# Side-chain swaps in a nanobody against 8-oxo-dGTP diphosphatase

The starting design is a 120-residue nanobody that sits against loops, a strand and a helix of 8-oxo-dGTP diphosphatase from Candidatus Pelagibacterales. All structures and binding outcomes here come from computed predictions, not measurements.

Target: MKIIYVSSCLLKKSNKVLITSRPKGKFLSGFWELPGGKLFNNESFEDCAVRELYEEIGVNINKTDLKNIDLITHRYKKNIIVMMIYLVEYWSGKIKLKEKQQLNWINAKQTKQFNFLPGSQMVFDRIYENYYKFFK

Starting nanobody: QVQLQESGGGLVQPGGSLRLSCTASESLSSINLMGWYRQISGKERELVARIWIKLDYIDYSDSVKGRFTITRDNTKNTVYLQMNSLKRGDTAVYYCNARFKRRGLLQEIWGQGTQVTVSS

Structure prediction before any mutation:
């Protein structure tokens, strides 16, 4: 059994949040997720969030602008996944597709229009049930 | 149009077991997410268990962990919910749910529901 640490980011602009697609033709084609990724060895959650946002969508974030709003743990096969969830309302740089993925900005009603990977779906479930004003 | 056919509900005593079945009219390989929700009288519909078909990832609500098991049979396009150690609080209408993508559009469908009553 292995513990996997993940940073996931809710980039918020007005009443919308940024989501990214899995590339077409891959095993997980048709799924969407929040930007983020696994920590490297000896990497903090905050450093991971900053690195992953730059790598995936080309934006720069100050660590002091990361707001931790949730921690989600779940099991996948033999692994325990620990996800730190950050709200991000401020960044510099233009959002760019750095991989073969699509981007979408979605509001609360639009979250039901996408198939999310399990971790991201859990984030939206928690926001919908506990933070309904988040999108308003 | 995908349709869901549910079966397996009924009356059972506390501590008893039931198995619900939900058969899809299409291959499970075309379904992204499938699972079971329940509506306890006077409350909103709540998650019981769901499975991301392609990932074989299973999510259980805390209230049923260790007692309920979701499984699937791809050859029968069927998802099962094995309910063990049933409690009076499990009394509800149980609904099968599926989410899938057709022609680029996400669709969500529900079964008609099946009653589970746990009573002595």
């Amino acid at each position: 059994m292995k513990i996997i640490y993940v940073s996931s980011c809710l980039l918020k602009k007005s009443n919308k949040v940024l989501i990214t697609s899995r590339p077409k033709g891959k095993f997980l084609s048709g799924f969407w997720e929040l930007p983020g990724g696994k920590l490297f060895n000896n990497e903090s959650f905050e450093d991971c969030a900053v690195r992953e946002l730059y790598e995936e969508i080309g934006v720069n974030i100050n660590k002091t602008d990361l707001k931790n709003i949730d921690l989600i743990t779940h099991r996948y096969k033999k692994n325990i996944i620990v996800m730190m969830i950050y709200l991000v309302e401020y960044w510099s740089g233009k959002i760019k597709l750095k991989e073969k993925q699509q981007l979408n900005w979605i509001n609360a009603k639009q979250t039901k229009q996408f198939n999310f990977l399990p971790g991201s779906q859990m984030v939206f479930d928690r926001i919908y049930e506990n933070y309904y004003k988040f999108f308003k | 149009q995908v349709q869901l056919q549910e079966s397996g509900g009924g009356l059972v005593q506390p501590g008893g077991s039931l198995r619900l079945s939900c058969t899809a009219s299409e291959s499970l390989s075309s379904i992204n997410l499938m699972g079971w929700y329940r509506q306890i009288s006077g409350k909103e519909r709540e998650l019981v268990a769901r499975i991301w078909i392609k990932l074989d990832y299973i999510d259980y609500s805390d209230s049923v962990k260790g007692r309920f098991t979701i499984t699937r049979d791809n050859t029968k396009n069927t998802v099962y919910l094995q309910m063990n150690s049933l409690k009076r609080g499990d009394t509800a209408v149980y609904y099968c749910n599926a989410r899938f993508k057709r022609r680029g559009l996400l669709q969500e469908i529900w079964g008609q529901g099946t009653q589970v009553t746990v009573s002595s």

Residues are numbered sequentially along each chain, not by an antibody scheme. In the binder's CDR2, Trp52, Leu55 and Tyr57 surround target Pro118, and Arg50 forms a salt bridge with target Asp125. Asn32 of CDR1 meets target Phe31 and Asn115, while Leu106 of CDR3 lies along the target's Gln113, Phe114 and Asn115. Each step modifies the incumbent, the best design so far, and is compared with it.

## Tyr57Ile/Leu106Ile

Tyr57Ile/Leu106Ile comes out far behind in the prediction. In the incumbent, Tyr57 hydrogen-bonds to target His74 and packs against His74, Tyr76, Pro118 and Met122. The variant cannot be placed with confidence, so its contacts are unknown, and this step alone cannot apportion the loss.

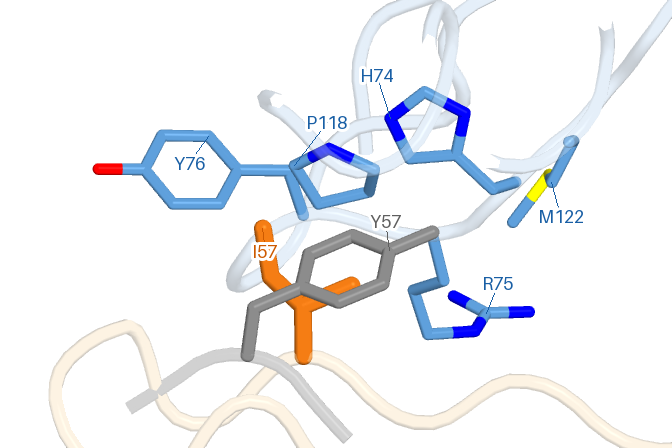
Tyr57Ile beside target His74, Tyr76, Pro118 and Met122, with the old side chain gray, the new one orange and target residues blue. The close-ups each come from a single predicted structure, whose polar contacts are dashed; the text goes by what most predictions agree on, which may be fewer bonds.

## Tyr57Ile

Tyr57Ile alone is expected to reduce affinity sharply, again without a reliable pose. This swap therefore suffices for a large loss. Isoleucine is hydrophobic but lacks tyrosine's reach and hydroxyl, both of which plausibly matter beside target His74. The starting design stands.

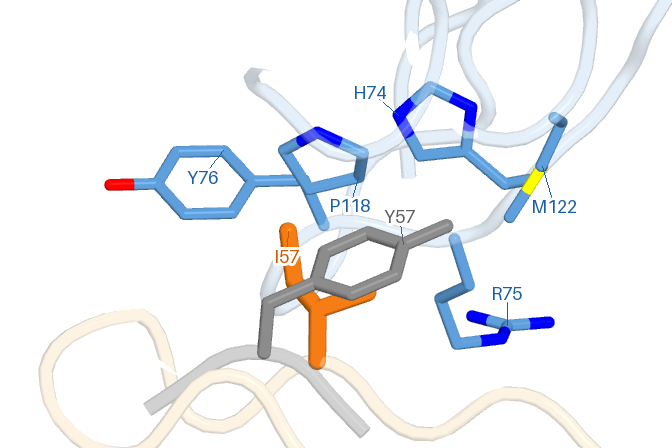
Tyr57Ile with target His74, Arg75, Tyr76, Pro118 and Met122.

## Lys101Leu/Arg103Gly

With Lys101Leu/Arg103Gly, the design comes out ahead in the prediction, and both CDR3 swaps are kept. Lys101 only grazes target Asn115, whereas Leu101 rests on target Gly30; neither residue at 103 makes lasting contact. Binder Arg99 gains hydrogen bonds to the backbone of target Lys112 and Phe114. Shedding positive charge may help the loop settle near this lysine-rich target, though neither swap can be credited individually.

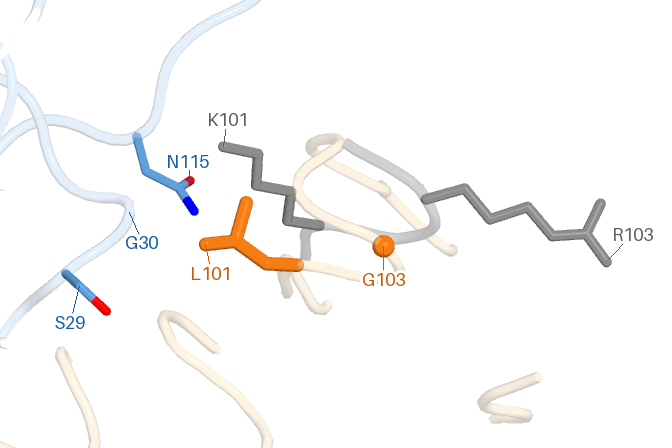
Lys101Leu/Arg103Gly with target Ser29, Gly30 and Asn115.

## Tyr57Arg/Leu106Phe

A large drop in affinity is expected from Tyr57Arg/Leu106Phe, which is not kept. No dependable model of the complex emerges. A flexible, charged arginine seems a poor replacement for a ring lying against target Tyr76, Pro118 and Met122, but the accompanying swap leaves that explanation uncertain.

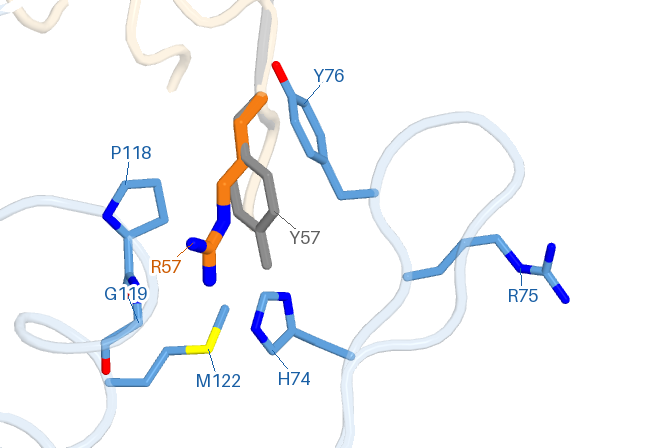
Tyr57Arg, laid onto the earlier design's pose, near target His74, Tyr76, Pro118 and Met122.

## Leu33Ile/Leu101Ser

Leu33Ile/Leu101Ser is expected to enhance affinity and becomes the incumbent. Leu33 in CDR1 has no persistent contact, but Ile33 packs against target Phe31, perhaps because its different branching points toward the ring. Ser101 merely brushes target Gly30 and Asn115, and binder Trp52 loses contact with target Leu117. The new packing may outweigh these losses, although the swaps are not separated.

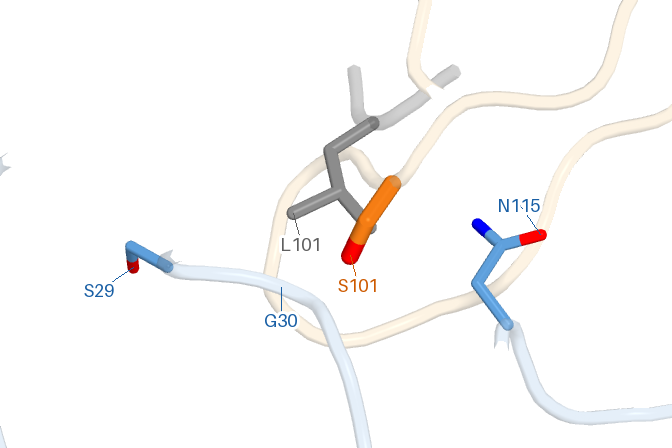
Leu101Ser with target Ser29, Gly30 and Asn115.

## Ile33Leu/Leu106Ile

The prediction puts Ile33Leu/Leu106Ile behind, so the incumbent holds. Restoring Leu33 gives up the contact with target Phe31, while binder Trp52 regains target Leu117. Ile106 still touches target Gln113 but trades Phe114 for Asn115. Each swap thus forfeits packing on an aromatic residue, and either could explain the decline.

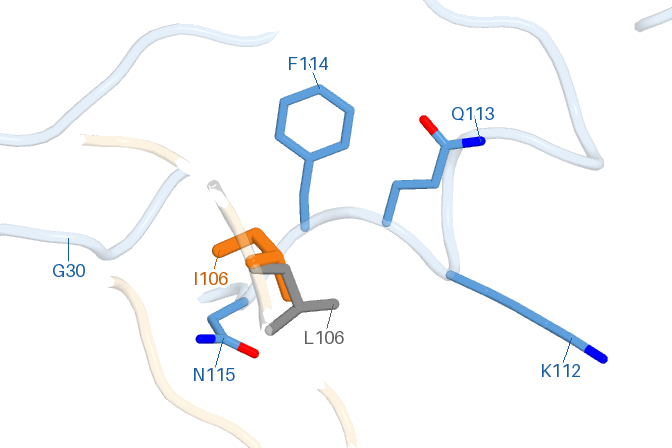
Leu106Ile with target Lys112, Gln113, Phe114 and Asn115.

## Tyr57Lys/Arg99Leu

Tyr57Lys/Arg99Leu falls far behind in the prediction and is discarded, its placement unresolved. Lysine removes the ring from the patch around target His74. Leucine cannot reproduce Arg99's side-chain hydrogen bonding, in a region where the arginine engages target Asn115 and the backbone of Lys112 and Phe114. Both losses may contribute.

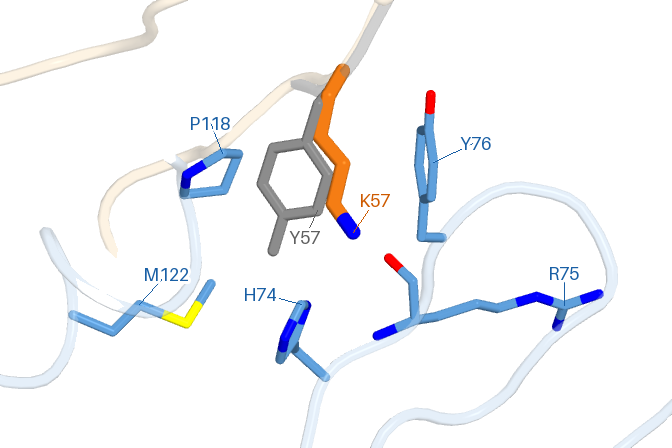
Tyr57Lys, laid onto the earlier design's pose, near target His74, Tyr76, Pro118 and Met122.

## Leu55Trp

Leu55Trp is expected to reduce affinity greatly and is dropped. Leu55 packs against target Phe27, Leu28, Tyr76 and Pro118. Trp55 retains all but Phe27, which binder Lys54 now touches, and adds target Phe31 and Leu117. The backbone hydrogen bond to target Tyr76 survives. These contacts do not explain the loss; the bulky indole may strain the fit.

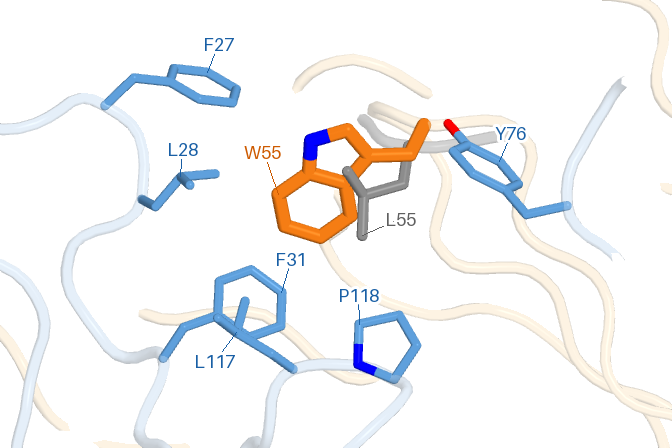
Leu55Trp among target Phe27, Leu28, Phe31, Tyr76, Leu117 and Pro118.

## Leu106Phe

On its own, Leu106Phe comes out ahead in the prediction and is carried forward. The incumbent's leucine touches target Gln113 and Phe114, and the broader ring extends this to Asn115, plausibly by covering the loop better. Binder Phe100 gains a backbone hydrogen bond to target Asn115, while binder Asn32 loses its bond to that residue. This result points to Arg57 as the likely liability in Tyr57Arg/Leu106Phe.

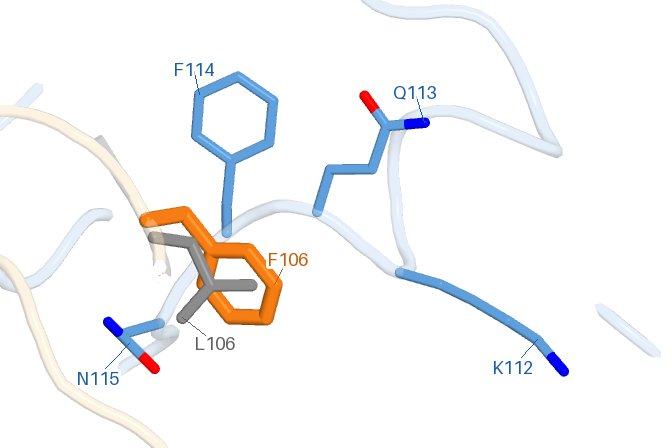
Leu106Phe with target Lys112, Gln113, Phe114 and Asn115.

## Tyr57Ile in the Phe106 background

Here Tyr57Ile is expected to reduce affinity, though less drastically than before, and tyrosine stays. Ile57 packs against target His74, Tyr76 and Pro118 but loses Met122 and the hydrogen bond to His74. Binder Leu55 picks up target Phe27 yet loses its backbone bond to target Tyr76. Tyrosine therefore appears to help hold the neighbouring part of CDR2 in place as well.

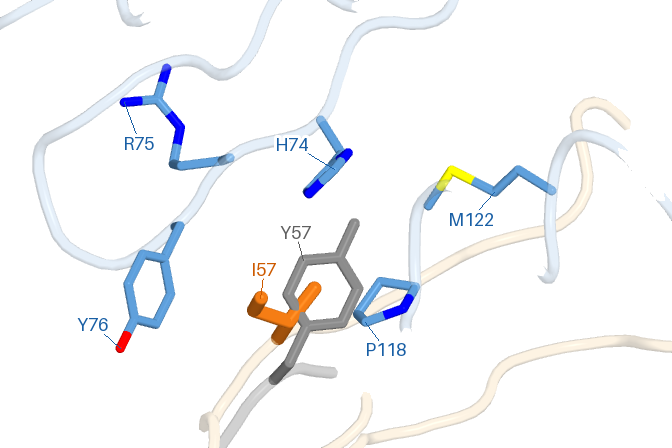
Tyr57Ile beside target His74, Arg75, Tyr76, Pro118 and Met122.

## Trp52Leu/Phe106Trp

Trp52Leu/Phe106Trp trails the incumbent by a wide margin in the prediction, with no trustworthy binding arrangement. Trp52 spans target Phe31, Leu117, Pro118 and Gln121 and hydrogen-bonds to the backbone of Phe116. Leucine offers neither that surface nor the ring NH. Trp106 might also be too large, but its share is unknown.

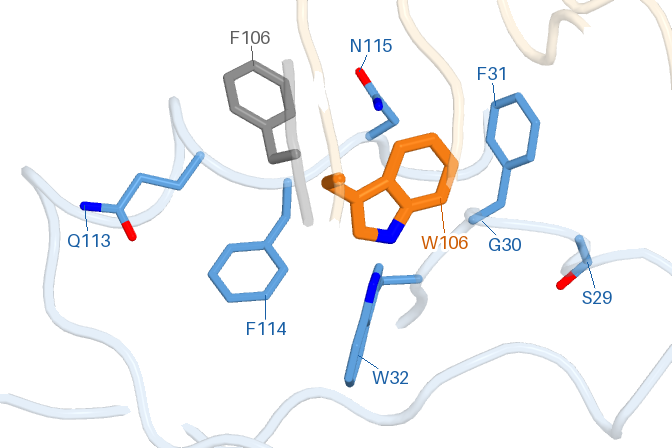
Phe106Trp near target Gly30, Phe31, Gln113, Phe114 and Asn115.

## Arg99Gly/Phe100Asn

Affinity is expected to fall steeply with Arg99Gly/Phe100Asn, and neither swap is retained. The model no longer positions the binder reliably. Glycine removes the side chain that reaches the backbone of target Lys112 and Phe114. Asparagine could in principle keep Phe100's backbone bond to target Asn115, but the pair may loosen CDR3.

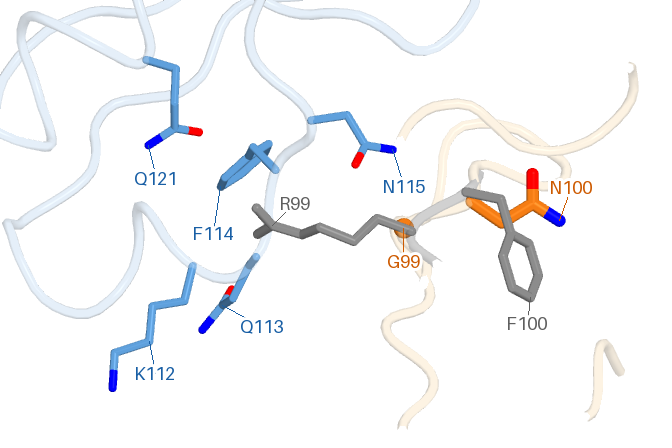
Arg99Gly/Phe100Asn with target Lys112, Gln113, Phe114, Asn115 and Gln121.

## Leu55Met/Tyr57Ile

Leu55Met/Tyr57Ile comes out behind in the prediction and is set aside. Met55 keeps leucine's packing and adds target Phe31 and Leu117, but the backbone bond to target Tyr76 disappears. Ile57 again loses target Met122 and the bond to His74. Since Tyr57Ile alone causes the same losses, methionine need not be at fault, but it does not rescue the design.

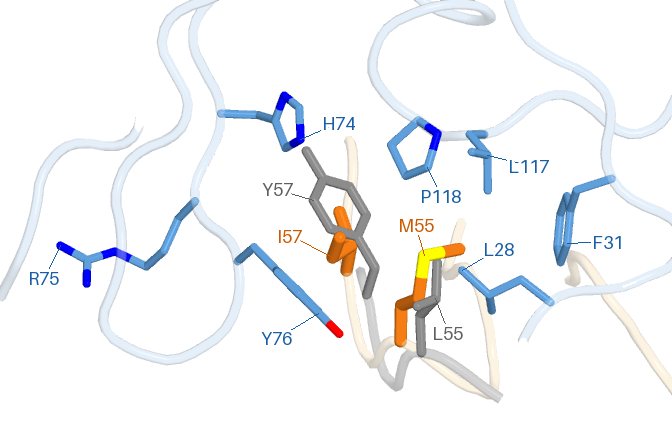
Leu55Met/Tyr57Ile among target Leu28, Phe31, His74, Tyr76, Leu117 and Pro118.

## Asn32Thr/Phe100Val

Reduced affinity is expected for Asn32Thr/Phe100Val, leaving the incumbent in place. Thr32 preserves asparagine's packing against target Phe31 and Asn115. Val100 loses the backbone bond to target Asn115, although binder Arg99 gains a bond to that residue. Binder Ile33 and Phe106 also slip off target Phe31 and Phe114, respectively, suggesting that the swaps shift the loops.

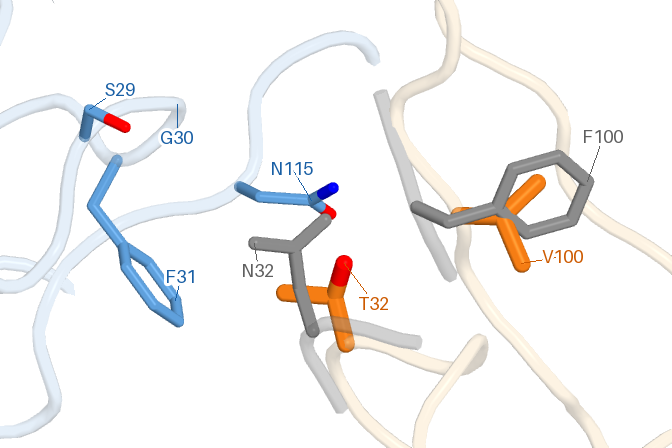
Asn32Thr/Phe100Val with target Ser29, Gly30, Phe31 and Asn115.

## Asn32Tyr

Asn32Tyr comes out about level in the prediction and is not adopted. Tyrosine keeps the contacts with target Phe31 and Asn115 and adds Gly30, while binder Leu55 picks up target Phe27. The position seems to have room for a ring without benefiting from it.

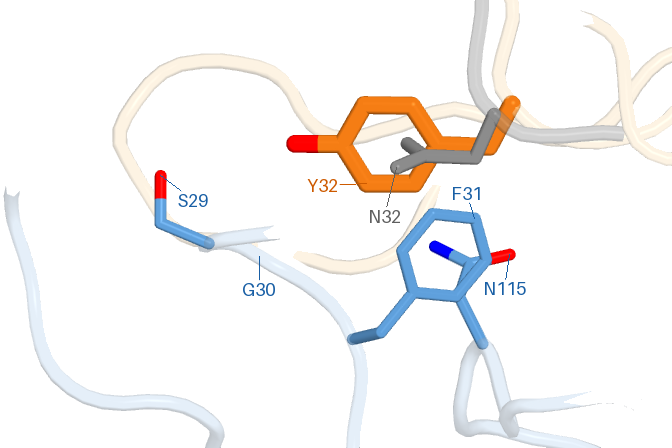
Asn32Tyr with target Ser29, Gly30, Phe31 and Asn115.

## Trp52Phe/Leu55Trp

Trp52Phe/Leu55Trp is expected to reduce affinity severely, and no convincing pose is found. Phenylalanine remains aromatic but lacks the NH that can bond to the backbone of target Phe116. Because Leu55Trp already fares very poorly alone, the cost of Phe52 cannot be isolated.

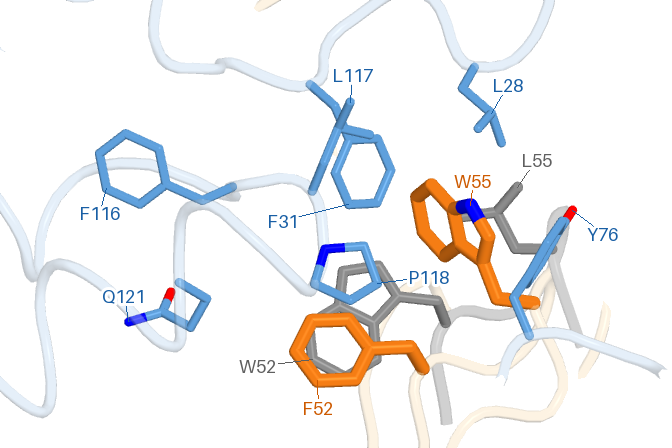
Trp52Phe/Leu55Trp among target Leu28, Phe31, Tyr76, Phe116, Leu117, Pro118 and Gln121.

## The resulting design and the target's preferences

The best design overall carries Leu33Ile/Lys101Ser/Arg103Gly/Leu106Phe. It comes out far ahead of the start in the prediction, with a confidently modelled interface.

Final nanobody: QVQLQESGGGLVQPGGSLRLSCTASESLSSINIMGWYRQISGKERELVARIWIKLDYIDYSDSVKGRFTITRDNTKNTVYLQMNSLKRGDTAVYYCNARFSRGGLFQEIWGQGTQVTVSS

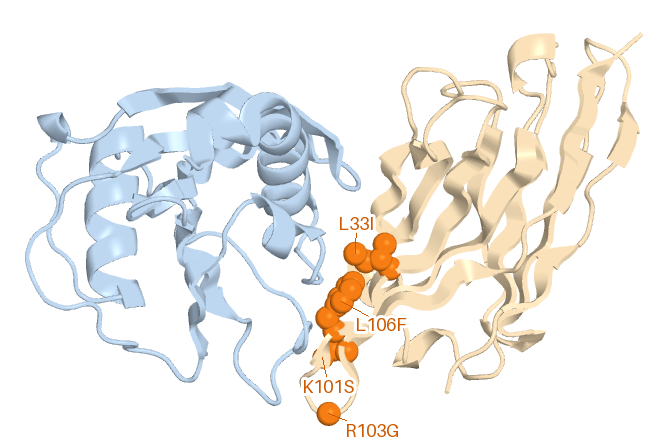
The final complex, with the target pale blue, the binder pale orange and side chains that differ from the start as orange spheres.

The predictions favor keeping the CDR2 core around target Pro118. Binder position 57 suits tyrosine, which combines broad packing with a hydrogen bond to target His74, and position 55 suits a moderately sized hydrophobic residue such as leucine. Tryptophan at 52 supplies a wide surface and a bond to the target backbone, though it is only ever replaced alongside another swap. Binder Arg50 retains its salt bridge to target Asp125, with binder Asp59 close to that same negative charge; neither is tested.

Along the target's Lys112 to Asn115 stretch, the predictions favor binder Arg99 for hydrogen bonding, Phe100 for a well-placed backbone and Phe106 for packing. They also favor Ile33 against target Phe31 and small, uncharged residues at binder positions 101 and 103. Of these preferences, only Phe106 rests on a single swap.

The changes to avoid are replacing Tyr57 with an aliphatic or charged residue and enlarging Leu55 to tryptophan, with caution also warranted at Trp52, Arg99 and Phe100. As binder positions 32 and 55 show, touching more of this target does not by itself improve predicted affinity.